# Mutations in a minibinder for ribosomal protein L16

The target was ribosomal protein L16 from Chlamydomonadales.

Target sequence: MGINNIIMPNTTQLKYGLYGIRALGGRRVAANTIEAVRRTLRRKIKKTARLWVRIAATVPVTRKPLGIRMGKGKGAIDFYATPVRPGQIIFEMDRVPRKVAMQALQAAQYKFPIKLGFVEWS

Starting binder: MPKSLKEVKKWLEKILPQMLKRIEPTPNNYFIAMAVVMFAYQIYQEKLDLSKEELIEKFRKKIKEQDYDEDDPIVQLFIELVREN

Predicted starting complex, target first:
């Protein structure tokens, strides 16, 4: 008898929208990166669409390692970041045509440091 | 008169918990709370010598530029807490 149950983590399934964007790799992602992608998605999918961010960068981050002063300027600060794992859903969208959601993924991929995948409600 | 960015960060870290206590604990809401704190810090990075009202004025412009709703309850809560702290 099959006694192993496959437990699907809540973070890998759509919860709110018809479409989603998932990570296909893992790394720590800064709050600034997530915000930049959110803004790109928001502009691409219009005001009538619904957009949810499924991760929050709540882990405090110190300054970058040795060498930070060489990139010094009025640059952004990395207050917080979050670890991202393969399969984790990062954004969800609704009230948007599928074609537009796919285009939004492509635009988001340009700014995101790991490969992204498209998710549909099924 | 001028504040350091270290003191700005400490001040914003005092405001953030007050926000988190008063908003629904969803990832989306926490993301917005973190974003508004980050925007305020970025404003001080550009110019430290700002009154609270000057900060709020620049913050409202930043919110609009970043395609957030100025009437969002979390945005308004942050403004309220800036004035209170």
């Amino acid at each position: 008898m099959g006694i192993n149950n496959i437990i699907m983590p809540n973070t890998t399934q759509l919860k709110y929208g018809l479409y989603g964007i998932r990570a296909l790799g893992g790394r720590r992602v800064a709050a600034n990166t997530i915000e930049a992608v959110r803004r790109t998605l928001r502009r691409k999918i219009k005001k009538t669409a619904r957009l949810w961010v499924r991760i929050a960068a709540t882990v405090p981050v110190t300054r970058k390692p040795l060498g930070i002063r060489m990139g010094k300027g009025k640059g952004a600060i990395d207050f917080y970041a979050t670890p991202v794992r393969p399969g984790q859903i990062i954004f969800e969208m609704d009230r948007v045509p599928r074609k537009v959601a796919m285009q939004a993924l492509q635009a988001a991929q340009y700014k995101f440091p790991i490969k992204l995948g498209f998710v549909e409600w099924s | 008169m001028p504040k350091s960015l270290k003191e700005v960060k400490k001040w914003l870290e005092k405001i953030l918990p007050q926000m988190l206590k008063r908003i629904e604990p969803t990832p989306n809401n926490y993301f917005i709370a973190m974003a508004v704190v980050m925007f305020a810090y970025q404003i001080y990075q550009e110019k430290l010598d700002l009154s609270k009202e000057e900060l709020i004025e620049k913050f409202r412009k930043k919110i609009k530029e970043q395609d957030y709703d100025e009437d969002d309850p979390i945005v308004q809560l942050f403004i309220e807490l800036v004035r209170e702290n």

All structures and binding effects described here were computed rather than measured.

## Around target E35 and R38

The first variant, Y68I in a binder loop, was predicted to bind far more weakly than the starting sequence. The tyrosine had lain against target E35 and R38 and hydrogen-bonded to both. Isoleucine has neither the reach nor the hydroxyl for this, which may explain why the binder could no longer be placed reliably.

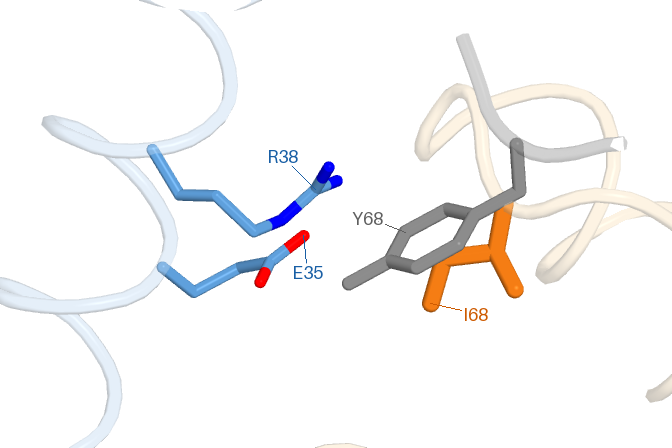
Binder Y68I, with the old side chain in gray, the new one in orange, and target E35 and R38 in blue. In every panel, a dashed line is a polar contact in that particular model; the text counts only contacts that most of the models share.

Combining F31P and F39L in binder helix 2 had a strongly negative predicted effect. F31 had nestled among target I34, E35, R38 and V53, while F39 touched target E35. No convincing complex emerged. Proline removes the aromatic ring and can distort a helix, but its share could not be separated from the leucine's.

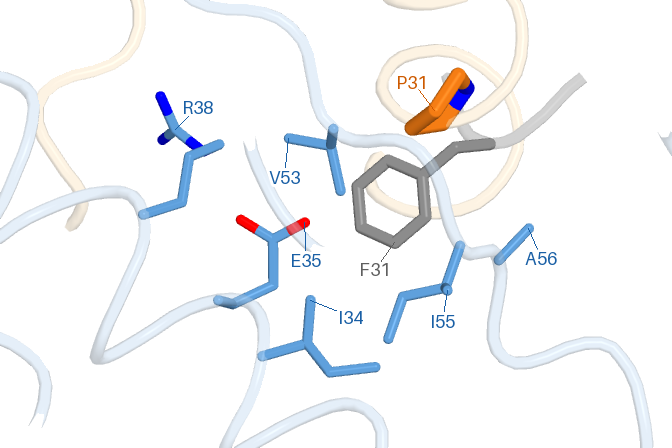
Binder F31P beside target I34, E35, R38 and V53.

## The target strand at W52 and the loop at Y80

N28H, also in helix 2, was predicted to bind more tightly, and this variant became the parent sequence. Histidine kept the asparagine's hydrogen bonds to the backbone of target V53 and added packing against target W52. That ring contact plausibly outweighed the loss of contact between target E35 and binder M38 and F39.

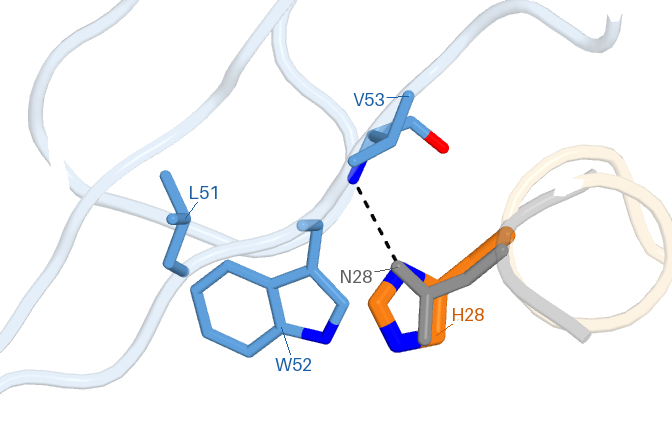
Binder N28H with target L51, W52 and V53.

The predicted effect of M34V in the same helix was positive, so it too was carried forward. Both side chains rested on target Y80, but with valine, binder L16 also reached Y80 and binder F39 returned to target E35. The shorter hydrophobic side chain may have let its neighbours settle closer.

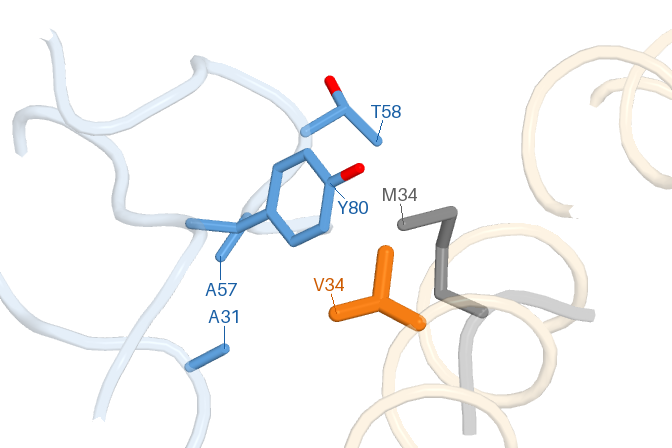
Binder M34V near target A31, A57, T58 and Y80.

## Target E35 and the V53 backbone

With Y68D, predicted binding was much weaker, and the parent sequence stayed. The tyrosine's contacts with target E35 and R38 gave way to an uncertain binding mode. Although aspartate might pair with an arginine, it is short and would bring negative charge near E35. As with isoleucine, losing the tyrosine's packing and hydrogen bonds was the likely problem.

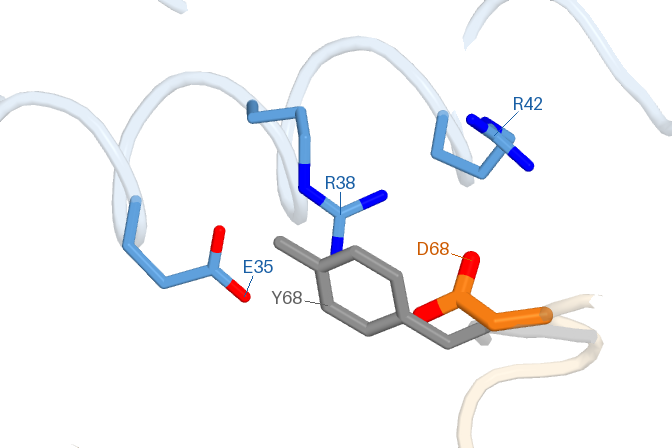
Binder Y68D with target E35, R38 and R42.

K9R in helix 1, together with the reversion H28N, had a negative predicted effect and was not kept. Arginine preserved the lysine's contact with target F79 and added a hydrogen bond to the backbone of target V61. Asparagine still held target V53 but gave up target W52. That loss fitted the earlier preference for histidine, though the arginine's own effect remained unknown.

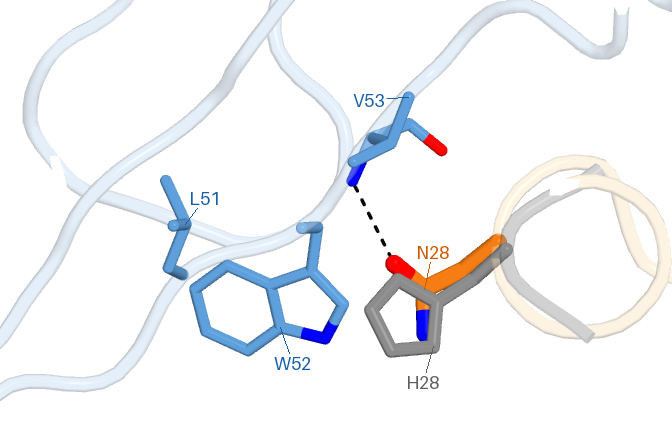
Binder H28N against target L51, W52 and V53.

## The F79 loop and the site between target I34 and V53

A variant carrying M38E and Y41W in helix 2 was predicted to bind far more weakly and was discarded. In the parent sequence both positions touched target F79, and the tyrosine also touched target I77. Neither replacement made a lasting contact, and binder L16 and V34 left target Y80. A carboxylate near an aromatic surface and the acidic target E35 was a plausible cause, but it was not tested alone.

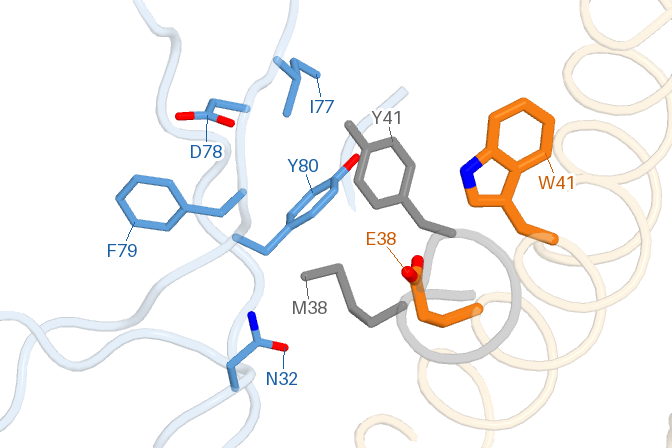
Binder M38E and Y41W with target N32, I77, F79 and Y80.

F31Y had a large negative predicted effect and was dropped. The ring stayed against target I34 and V53, but exchanged its packing on target E35 and R38 for hydrogen bonds to E35. Binder P27 also lost touch with target I55. The site seemed to fit phenylalanine too closely to accept a hydroxyl without cost.

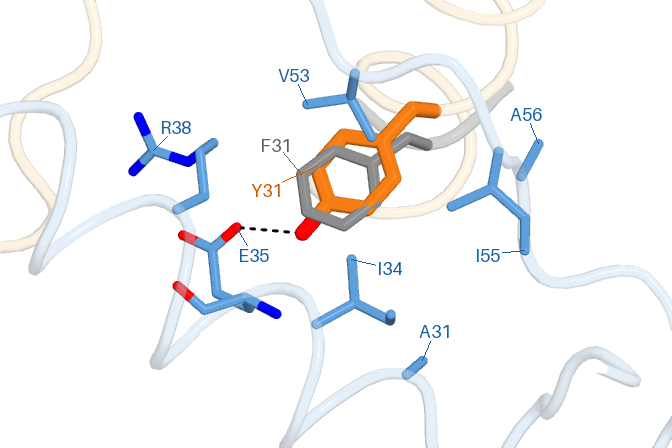
Binder F31Y among target I34, E35, R38 and V53.

L12Y in helix 1 was predicted to weaken binding greatly, leaving the parent sequence in place. Leucine had only grazed target F79, whereas tyrosine lay against both F79 and Y80. These added contacts did not explain the result.

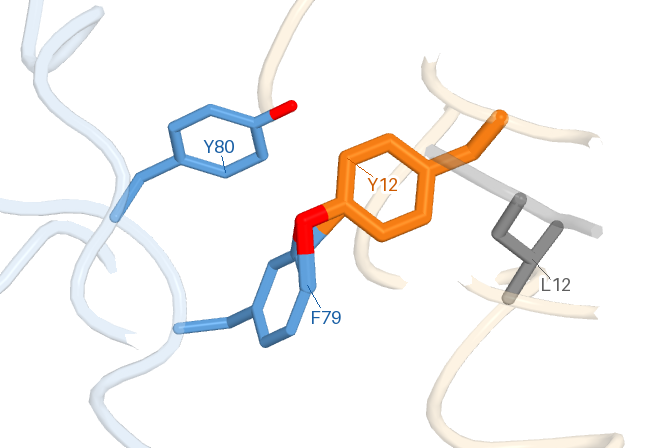
Binder L12Y beside target F79 and Y80.

Pairing K9R with Y41W gave tighter predicted binding, and both mutations entered the parent sequence. Arginine kept the packing on target F79 and hydrogen-bonded to the backbone of target V61 and F79. Tryptophan also stayed on F79, replacing the tyrosine's packing on target I77 with a hydrogen bond to its backbone. Binder V34 additionally reached target A57. Both new side chains carry donors suited to a loop's exposed carbonyls, and this comparison could not divide the credit.

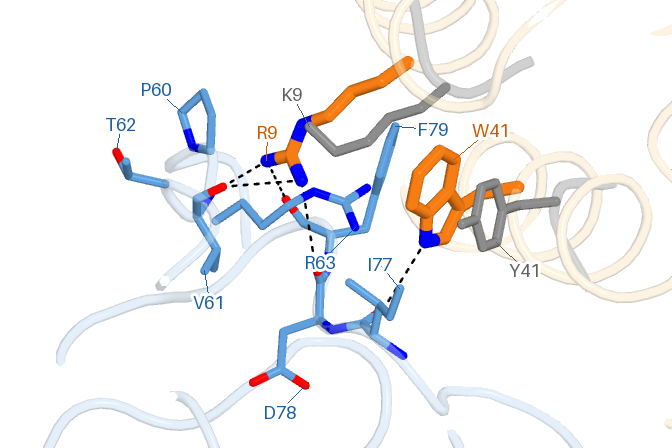
Binder K9R and Y41W with target V61, I77 and F79.

## The arginine-rich target helix

For L5E in helix 1 with Y68F in the loop, the predicted effect was strongly negative, and neither was retained. Phenylalanine still lay on target E35 and R38 but could not hydrogen-bond to them. The new glutamate brushed target I77, where leucine had made no stable contact, and binder W41 lost its bond to I77. The missing hydroxyl would fit the other results at position 68, although L5E may have contributed.

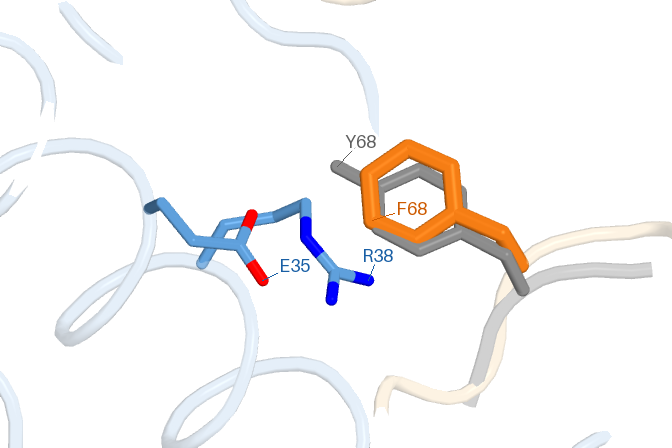
Binder Y68F with target E35 and R38.

Q66K in helix 3 was predicted to bind more tightly and was adopted. The binder backbone here kept its hydrogen bond to target R38, while the glutamine's packing on target R39 disappeared. The contacts offered no reason for the gain, and charge alone would have argued against lysine beside arginines.

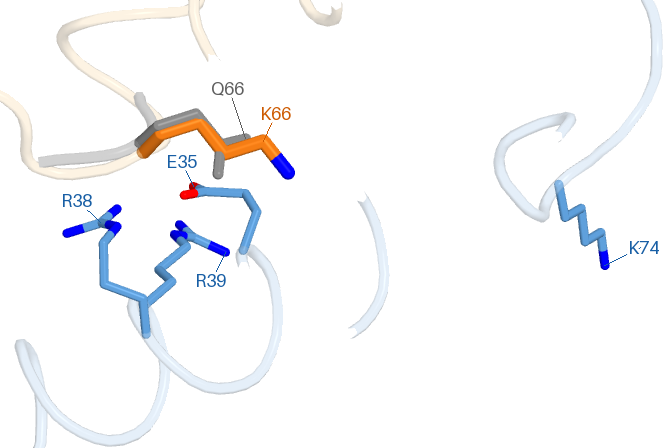
Binder Q66K near target E35, R38, R39 and K74.

## Along binder helix 2

The reversion W41Y had a negative predicted effect, so tryptophan stayed. In this comparison either ring simply rested on target F79. With tyrosine, binder M38 lost contact with target E35 and binder P27 gained one with target I55. This isolated a preference for tryptophan, perhaps for its broader surface.

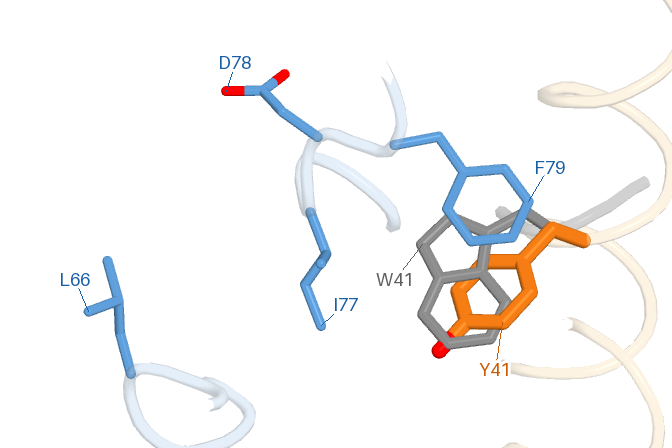
Binder W41Y with target L66, I77, D78 and F79.

Together, P27I and F31Y were predicted to bind more weakly and were set aside. Isoleucine kept the proline's contact with target R54 and added target I55. Tyrosine again swapped packing on target E35 for hydrogen bonds, this time retaining target R38 and reaching A56. Binder H28 lost its backbone-to-backbone bond with target V53, suggesting that the bulkier pair had shifted this end of the helix.

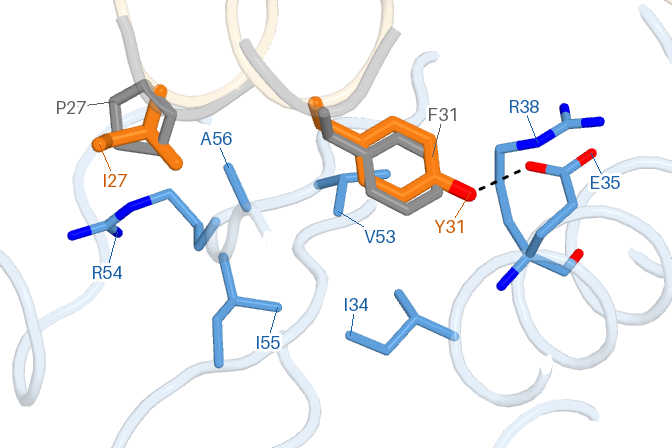
Binder P27I and F31Y with target E35, R38, V53, R54 and I55.

V37A left predicted binding essentially unchanged, and the parent sequence kept valine. Alanine still touched target F79, now joined by binder V34. Binder Q45 gained a hydrogen bond to the backbone of target I77, while binder F31 slipped off target R38. These adjustments may have balanced out.

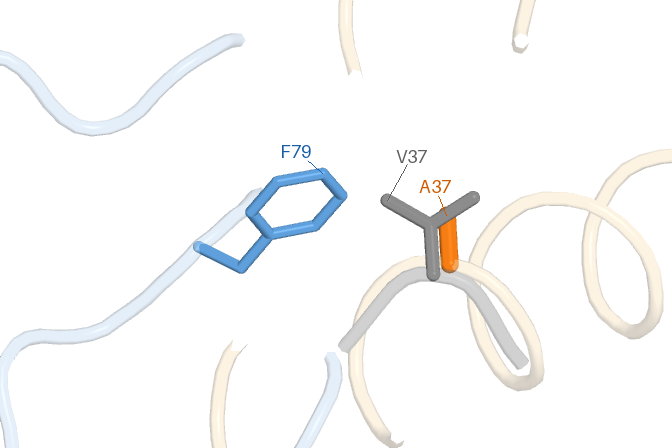
Binder V37A beside target F79.

## The flanking binder helices and the W52 contact

The predicted effect of E13P in helix 1 was sharply negative, and it was rejected. Glutamate had only skimmed target P60 and Y80, and proline made no persistent contact. More tellingly, binder R9 lost its hold on target V61 and F79. Proline lacks the amide hydrogen that a helix needs, so it probably disturbed the segment presenting that arginine.

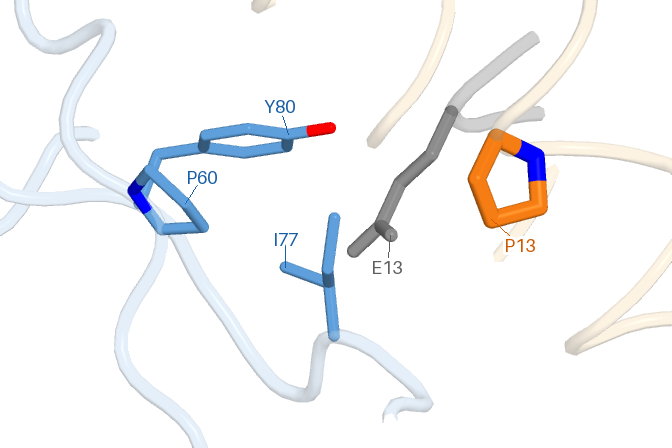
Binder E13P near target P60, I77 and Y80.

H28N combined with E65K in helix 3 was predicted to bind far more weakly and was not taken forward. Histidine had engaged target W52 and V53, and the glutamate's backbone had bonded to target R39. The variant yielded no trustworthy binding geometry. Losing the ring contact and reversing a charge near the target's arginines could both have mattered.

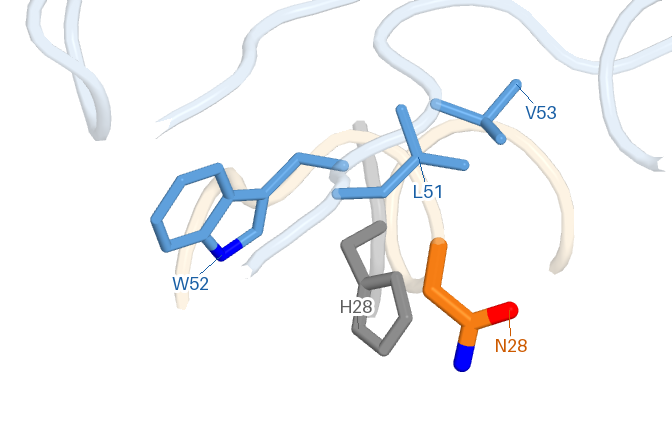
Binder H28N with target L51, W52 and V53.

## What this target wants from a binder

The best design carried K9R, N28H, M34V, Y41W and Q66K. It was predicted to bind far more tightly than the starting sequence, with a confidently modelled interface.

Final binder: MPKSLKEVRKWLEKILPQMLKRIEPTPHNYFIAVAVVMFAWQIYQEKLDLSKEELIEKFRKKIKEKDYDEDDPIVQLFIELVREN

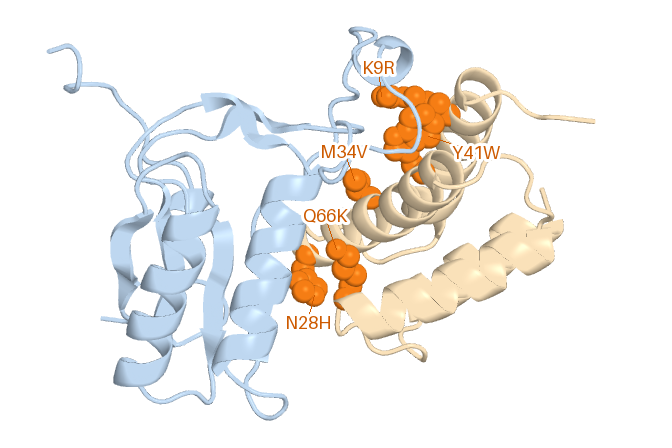
The final complex, with the target in pale blue, the binder in pale orange, and side chains that differ from the start as orange spheres.

The predictions favored aromatic anchors against target E35 and R38: phenylalanine at binder position 31 for close packing, and tyrosine at 68 for both packing and hydrogen bonds. At the target strand they favored histidine at binder position 28, which touched W52 while bonding to the V53 backbone.

Around target F79 and Y80, the preferred binder surface was largely hydrophobic, with a compact valine at 34, tryptophan at 41 and the retained methionine at 38, while position 37 tolerated alanine. Binder R9 added hydrogen bonds to the target backbone, though its benefit was never isolated, and binder K66 was favored for no evident structural reason.

The predictions argued against replacing binder Y68, putting tyrosine at 12 or 31, or introducing proline within the contact helices. Glutamate at 38 and lysine at 65 were also suspect, but appeared only in paired mutations. Extra contacts alone were a poor guide, since several variants gained packing or hydrogen bonds and were still predicted to bind more weakly.